# Minibinder mutations against a Bacillota short-chain dehydrogenase/reductase

The binder covers a surface of glycine-rich loops, hydrophobic helical patches and scattered charged side chains on its target, an oxidoreductase of the short-chain dehydrogenase/reductase family from Bacillota. All structures and binding outcomes described here are computed, not measured.

Target sequence: MNPTNRAALVTGSSRGIGRAIAAQLAREGYAVGINYYERRDKAEELAAQLAREGCRALAVQADVSKRDEVNAMVKTVEDTFGPISVLVNNAGVAGQALFQDVTDALWERYFAVNLNGARNTIQAVLPHMLHEKAGVIVNISSIWGQHGASCEVTYSCTKHALIGLTRSLAMELAPSGIRVNCVAPGVIDTDMVQVLGPEVLHDLAEQTPLGRLGTPQDIANAVAFLASEKASFITGQVLTVDGAFVG

Starting binder, 69 residues with three helices: MSAFTQHILKFQEVYIVMGGATSKEIIEAAREQAEELMKDPDLTPKEKELLQAIADFIIKEFEEELANQ

Predicted complex (target, then binder):
């Protein structure tokens, strides 16, 4: 029995939260497929960094909205690392438009990536998970999957739908030993937020009962926990990782 | 949730969540959010200035990425 001979796939993981998730899973012993759409250089940089740490990682290009590209990506990861036991759906697109200005093209693009992309990856990895009667799927949602806001109608619909997908699949796949959960990040301390300056950052931290902003690593830790055996009785859940931020 | 915090979260979706987007899509999303924040009556002038600085930071980073391709 090889306790570290498991593969993971993280979509949209060349940067941001997905990058932190891919790195964390690799450091915990998964062989990780790092999916990118455009930024091959960022994905290969991450893979090279993880290789220098003794980890196993592979950068793999796919547009998650394209089923044939997803199938080819999953085949490449499985041929290289063996069956995928952990899938993290993080790839997404976002933007703003008043609902009256939402075109068919905008609507279809958001659903194609944010929802159909998760469907495509799940359907591609499911045959092995069903055969093994084991697997973990973590979908990365958003506060906008639980709330609405002006100019976020299309995006919010896709993130709400992802929560629905999570709950329904958890019920259907539980008899097969497959767990499906969702992580919704709160305010994350990044170089983007640092632009606001220390006084504003202090104020945001005080609005967070845990006394600080979250980090990409906090999200990665939550995903890795949900993937682990310690979460073996957790399925169909939306885990908000926000330090109890009040706003 | 305050309007200021809502806009921070919207920029966060652009900056760290759009893992399936191109650099051009990220730049356009940041510009769209910058246009919307300037119209928001619930933001103070200082809050608009700070949020515009976030938008400028995102746009600069991804324009530099396009130039290096």
């Amino acid at each position: 029995m090889n306790p570290t001979n498991r593969a993971a796939l993280v979509t949209g993981s060349s940067r941001g939260i997905g990058r932190a998730i891919a790195a964390q899973l690799a450091r915990e012993g998964y062989a990780v497929g790092i999916n990118y759409y455009e930024r091959r250089d960022k994905a290969e940089e991450l893979a090279a960094q993880l290789a220098r740490e003794g980890c196993r990682a592979l950068a793999v290009q796919a547009d998650v909205s394209k089923r044939d590209e997803v199938n080819a990506m999953v085949k490449t990861v499985e041929d290289t690392f063996g069956p995928i036991s952990v899938l993290v759906n993080n790839a997404g697109v976002a933007g703003q438009a008043l609902f009256q200005d939402v075109t068919d093209a905008l609507w279809e693009r958001y659903f194609a990536v944010n929802l159909n992309g998760a469907r495509n990856t799940i359907q591609a990895v499911l045959p092995h998970m069903l055969h093994e009667k084991a697997g973990v799927i973590v979908n990365i949602s958003s506060i906008w999957g639980q709330h609405g806001a002006s100019c976020e109608v299309t995006y919010s619909c896709t993130k709400h739908a992802l929560i629905g997908l999570t709950r329904s699949l958890a019920m259907e796949l539980a008899p097969s030993g497959i767990r499906v959960n969702c992580v919704a990040p709160g305010v994350i301390d990044t170089d983007m937020v640092q632009v606001l300056g220390p006084e504003v950052l202090h104020d945001l931290a005080e609005q967070t009962p845990l006394g600080r902003l979250g980090t990409p690593q906090d999200i990665a830790n939550a995903v890795a926990f949900l993937a682990s055996e310690k979460a073996s009785f957790i399925t169909g859940q939306v885990l908000t990782v926000d330090g109890a931020f009040v706003g | 949730m305050s309007a200021f915090t809502q806009h921070i979260l919207k920029f966060q979706e652009v900056y760290i969540v759009m893992g399936g987007a191109t650099s051009k899509e990220i730049i356009e999303a940041a510009r769209e959010q910058a246009e919307e924040l300037m119209k928001d009556p619930d933001l103070t002038p200082k809050e608009k200035e700070l949020l515009q600085a976030i938008a400028d930071f995102i746009i600069k980073e991804f324009e530099e990425e396009l130039a290096n391709q």

Each variant is made from, and compared with, the working design, meaning the best design up to that point.

1. F4A and F57L shrink two binder phenylalanines: Phe4 in helix 1 rests on target Val200, and Phe57 in helix 3 covers target Asp191, Met192 and Val195. Predicted affinity is lower, and neither mutation is kept. Ala4 makes no lasting contact, Leu57 reaches only Val195, and binder Tyr15 loses its hydrogen bond to Asp191. Reduced hydrophobic burial is a plausible cause, but this variant alone cannot say at which site.

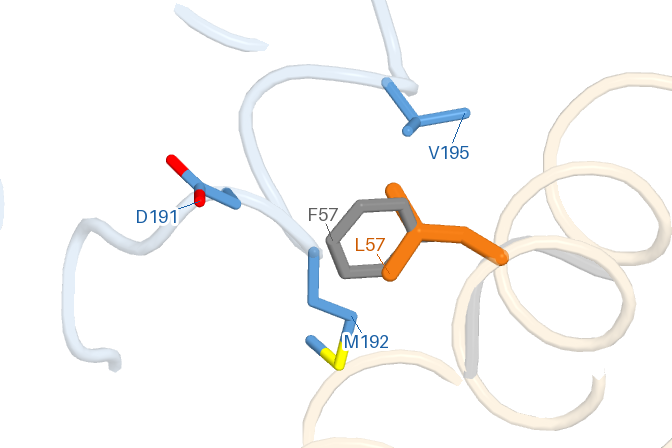
F57L beside target Asp191, Met192 and Val195, with the old side chain gray, the new one orange and target residues blue. In every panel, a dashed line is a polar contact in that particular model; the text goes by what most predictions agree on, which may be fewer bonds.

2. A53K and F57L both fall in helix 3, where Ala53 grazes target Val195 and Phe57 lies across Asp191, Met192 and Val195. The pair is predicted to be harmless, and the working design stays as it is. Lys53 and Leu57 both lean on Val195. This points to F4A as the earlier liability, unless Lys53 compensates for the smaller residue at 57.

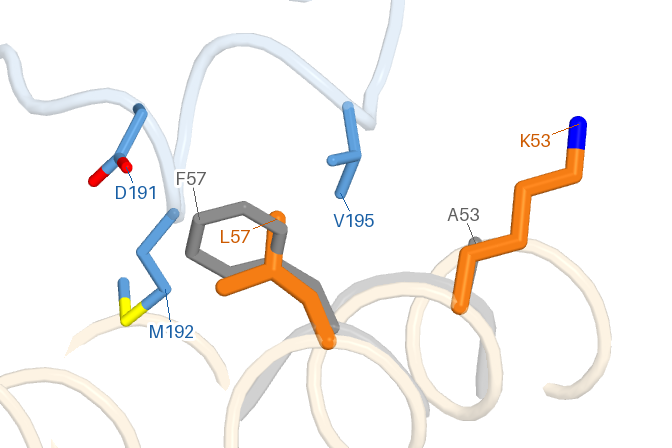
A53K and F57L with target Asp191, Met192 and Val195.

3. G19T adds a side chain in the loop after helix 1, where Gly19 forms a backbone hydrogen bond with target Gly92. The mutation is predicted to strengthen binding and is carried forward. Thr19 keeps that bond, adds a side-chain hydrogen bond to the Gly92 backbone, and touches target Gly12 and Arg15. Threonine probably suits this spot because it is compact and offers a hydroxyl to exposed backbone.

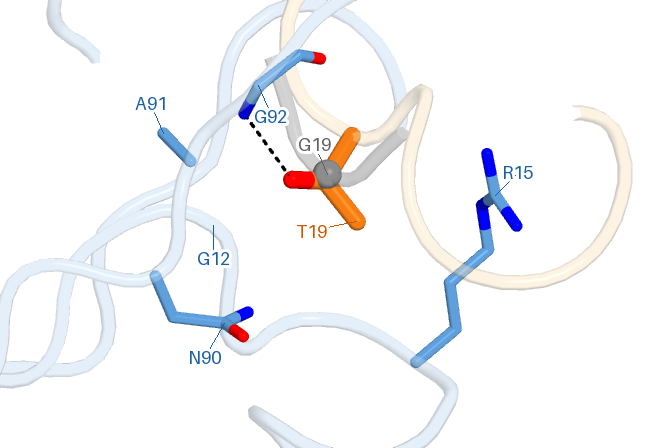
G19T among target Gly12, Arg15 and Gly92.

4. K10R and G20A come together. Lys10 in helix 1 contacts target Gln96 and Glu152 and bonds to the Ser150 backbone, while the backbone of loop residue Gly20 bonds to target Gly92 and Arg109. The calculation favors the pair, and both join the working design. Arg10 adds a hydrogen bond to Gln96 and a salt bridge with Glu152; Ala20 keeps its backbone bonds and settles against Gly92. Arginine's broader hydrogen-bonding group, alanine's added methyl or both could account for the gain.

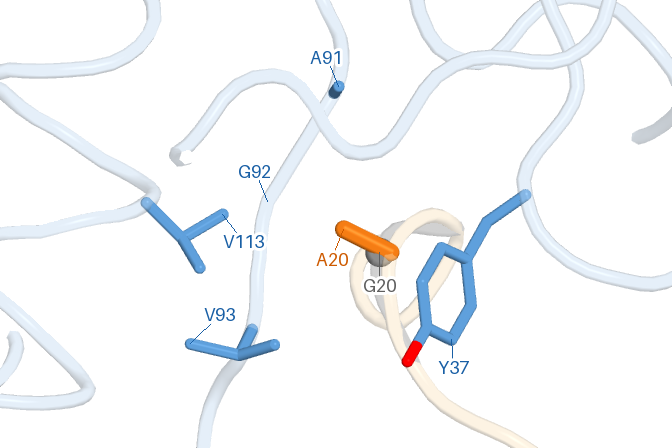
G20A near target Tyr37, Gly92 and Val93.

5. I54Y replaces a helix 3 isoleucine that sits against target Met192, Val195 and Leu196. Predicted affinity is about the same, so Ile54 stays. Tyr54 retains Val195 and Leu196 but leaves Met192, as do binder Phe11 and Tyr15. Binder Ile8 picks up Met192 and binder Thr5 bonds to target Gln207, so gains may offset losses.

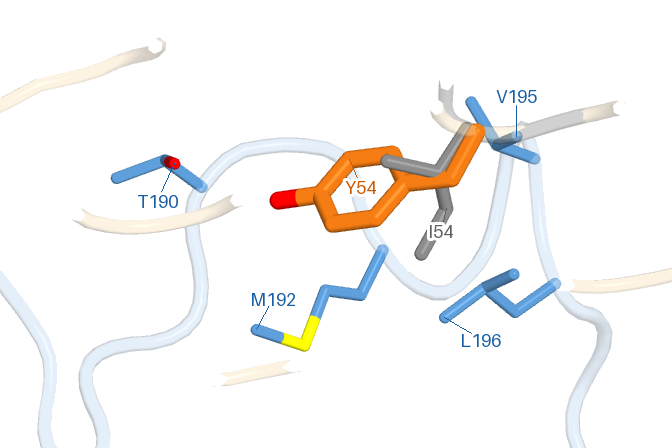
I54Y with target Met192, Val195 and Leu196.

6. M1L changes the binder's first residue, which touches target Trp144. The mutation is computed to be neutral and is not adopted. Leu1 contacts both Trp144 and target Phe245, suggesting that either hydrophobic side chain serves at this chain end.

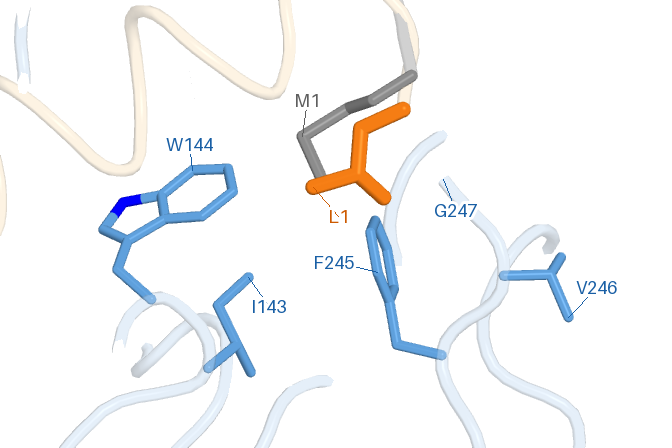
M1L beside target Ile143, Trp144 and Phe245.

7. F11Y and A20K alter helix 1 and the following loop. Phe11 touches target Met192, and Ala20 lies against target Gly92, with backbone bonds to it and Arg109. Predicted affinity is much lower, and both mutations are dropped. Tyr11 still touches Met192. Lys20 extends to target Tyr37, Val93 and Val113 and forms a salt bridge with Asp63, but loses the Arg109 bond and brings a positive charge near that arginine. Repulsion and crowding may outweigh the new contacts, though F11Y could contribute.

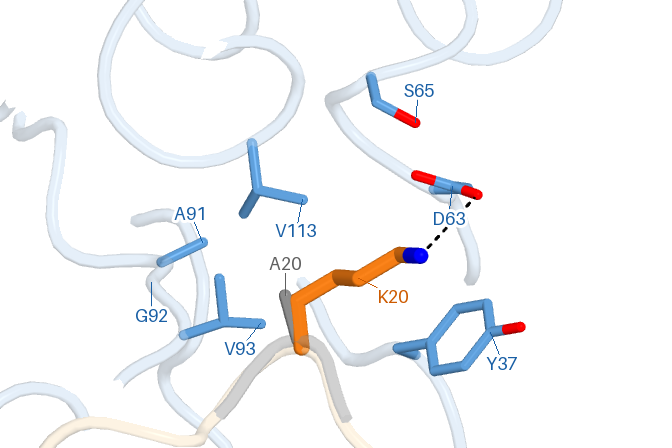
A20K among target Tyr37, Asp63, Val93 and Val113.

8. I8P and E13Y are both in helix 1. Ile8 contacts target Leu196 and Leu204; Glu13 hydrogen-bonds to target Trp144, touches Tyr155 and lies near the like-charged Glu152. The pair is computed to be strongly unfavorable and is discarded. The variant cannot be placed reliably on the target, so its contacts are unknown. Proline may break the helix, and tyrosine may be too bulky for its site.

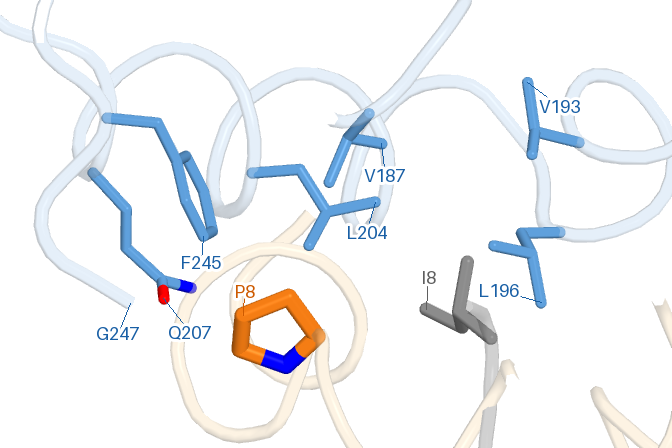
I8P, laid onto the earlier design's pose, with target Leu196, Leu204 and Gln207.

9. T22S and E65A shorten two side chains. Loop residue Thr22 touches target Tyr37, and Glu65 in helix 3 forms a salt bridge with target Arg39 while lying close to Asp41. Predicted affinity is higher, and the working design takes both. Ser22 only brushes target Tyr37 and Glu38, and Ala65 still rests on Arg39. Relief of repulsion from Asp41 may outweigh the lost salt bridge, but the effect of T22S cannot be separated out.

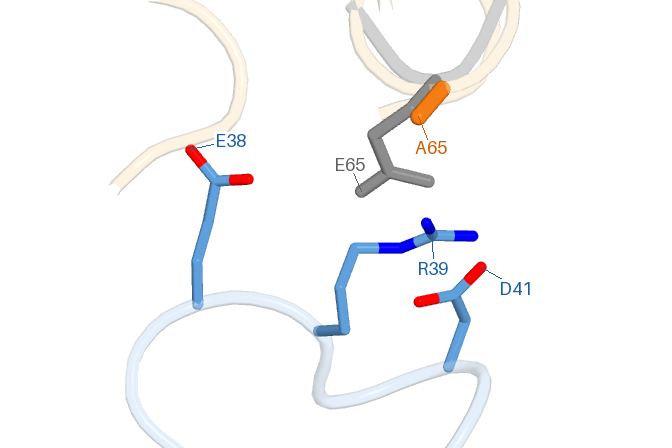
E65A with target Glu38, Arg39 and Asp41.

10. R10F and I16P change helix 1, where Arg10 bonds to target Gln96, Ser150 and Glu152, and Ile16 nestles against target Ile17, Ile188 and Thr190. Together they are predicted to weaken binding greatly, and neither is retained. Phe10 touches target Gly95, Gln96 and Glu152 without any polar bonds, while Pro16 merely skims target Arg15 and Thr190. Lost hydrogen bonds, lost hydrophobic contact and helix strain from proline could all contribute.

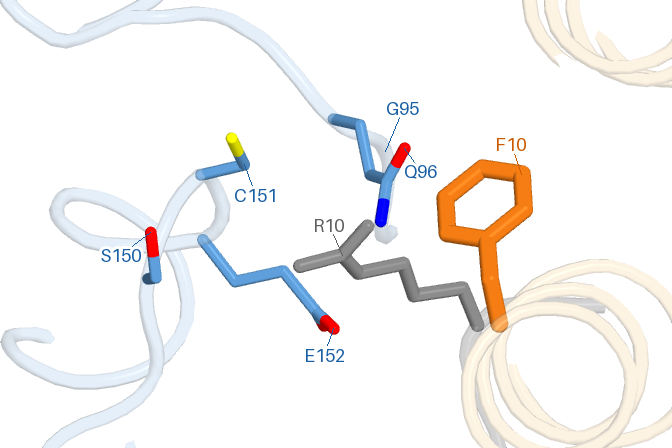
R10F beside target Gln96, Ser150 and Glu152.

11. I16F, on its own, enlarges the binder side chain facing target Ile17, Ile188 and Thr190. It is disfavored by the calculation, so Ile16 remains. Phe16 keeps those partners and also reaches target Gly16 and Pro216. The contacts do not explain the result, although the rigid ring may fit less comfortably than isoleucine.

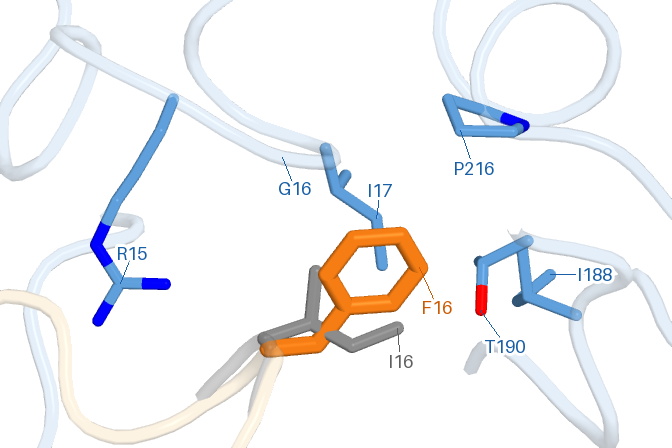
I16F among target Gly16, Ile17, Ile188, Thr190 and Pro216.

12. T19L and F57I introduce aliphatic residues in the loop and helix 3. Thr19 touches target Gly12 and bonds to Gly92, and Phe57 covers target Asp191, Met192 and Val195. The combination is predicted to be very harmful and is set aside. No dependable model of the complex emerges. Since a smaller residue at 57 is tolerated in variant 2, suspicion falls on Leu19, which is bulkier than threonine and lacks its hydroxyl, but F57I is not cleared.

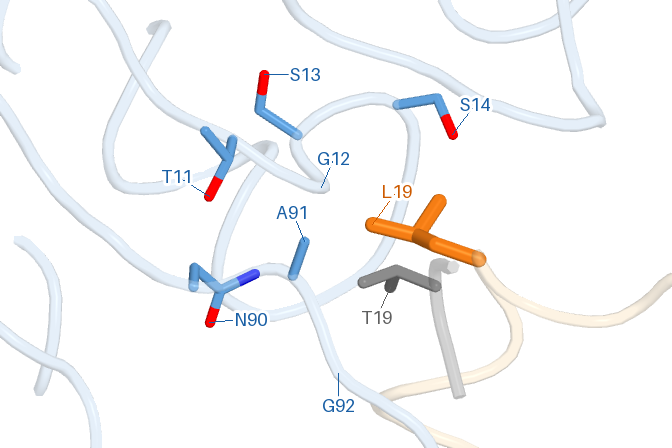
T19L near target Gly12, Asn90 and Gly92.

13. S23I and F62L affect helices 2 and 3. Ser23 hydrogen-bonds to target Glu38 through both backbone and side chain, and Phe62 lies on target Arg15. The calculation strongly disfavors this variant, leaving the working design unchanged. Ile23 touches Glu38 and Arg39 but keeps only the backbone bond, and Leu62 leaves Arg15 for a glancing contact with target Arg39. Losing either the serine hydroxyl or the aromatic face against arginine could be responsible.

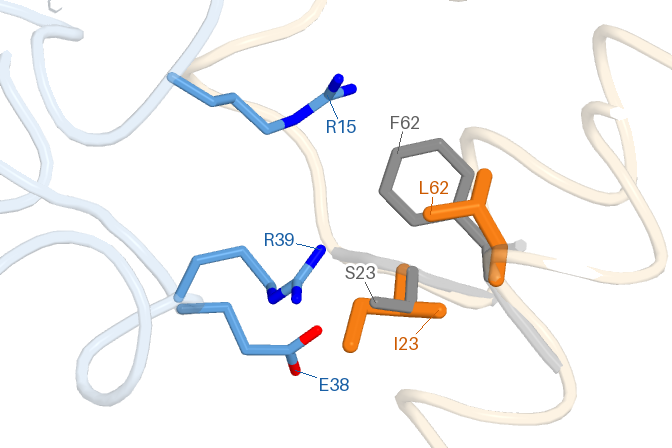
S23I and F62L with target Arg15, Glu38 and Arg39.

14. S2E and A21I change two loop residues. Ser2 has no persistent target contact, and Ala21 lightly touches target Tyr37, Gly92, Val93 and Arg109. Predicted affinity is far lower, and the pair is rejected. Glu2 also finds no partner, while Ile21 presses on Val93 and binder Ala20 loses its backbone bond to Arg109. Isoleucine may push the loop out of position, although an effect of the added negative charge is not excluded.

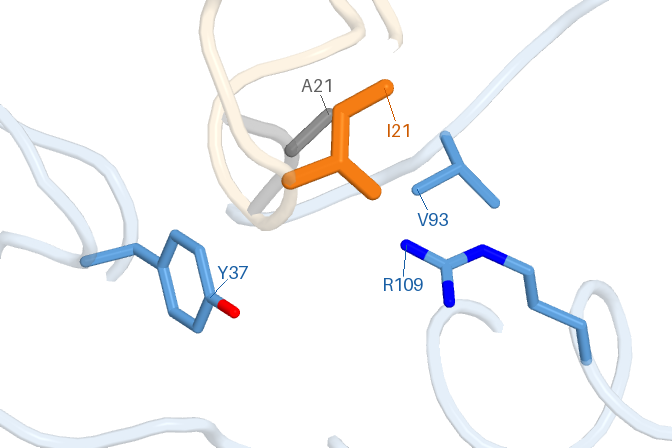
A21I beside target Tyr37, Val93 and Arg109.

15. T19G removes the loop side chain that touches target Gly12 and hydrogen-bonds to the Gly92 backbone. This is predicted to weaken binding sharply, so Thr19 stays. Gly19 retains only its backbone bond with Gly92, and binder Val17 loses contact with that residue. Together with variant 3, this suggests that the threonine side chain helps seat the loop.

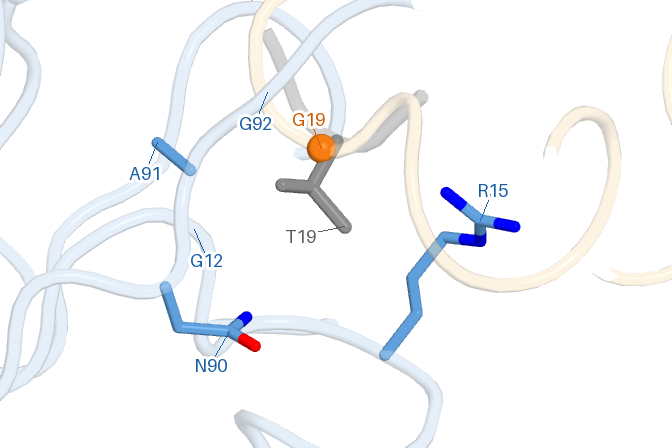
T19G among target Gly12, Arg15 and Gly92.

The best design overall is variant 9, which carries K10R, G19T, G20A, T22S and E65A. Its predicted affinity is much higher than that of the starting binder, and its interface is modelled with confidence.

Final binder: MSAFTQHILRFQEVYIVMTAASSKEIIEAAREQAEELMKDPDLTPKEKELLQAIADFIIKEFEEALANQ

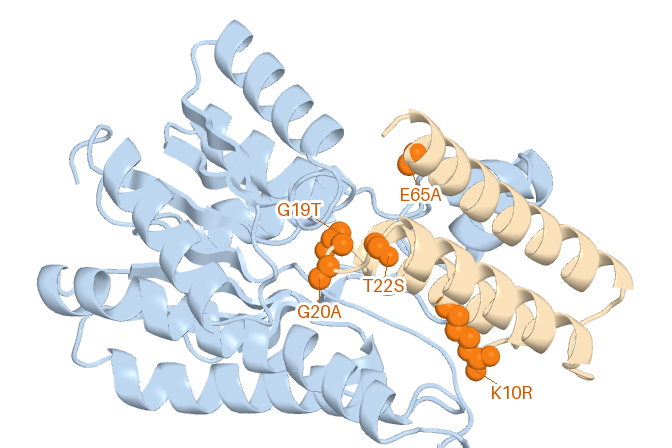
The whole final complex, with the target pale blue, the binder pale orange and side chains that differ from the start as orange spheres.

Against this target, the predictions favor a binder loop held closely along target Gly92. Threonine at binder position 19 has the clearest support, and the favored design follows it with small residues at 20 to 22. On helix 1, the predictions favor isoleucine at 16 for target Ile17 and Ile188. With evidence only from paired mutations, they also favor arginine at 10 for target Gln96 and Glu152, hydrophobic residues at 4 and 8 for target Leu196, Val200 and Leu204, serine at 23 for target Glu38, phenylalanine at 62 for target Arg15, and alanine over glutamate at 65, near target Asp41.

Binder positions 54 and 57 cover the hydrophobic patch at target Met192 and Val195 and appear to allow some variation, as does position 1. The calculation disfavors variants with proline in helix 1, bulky residues at 19 to 21, glycine at 19 or phenylalanine at 16, even where the new side chain touches more of the target.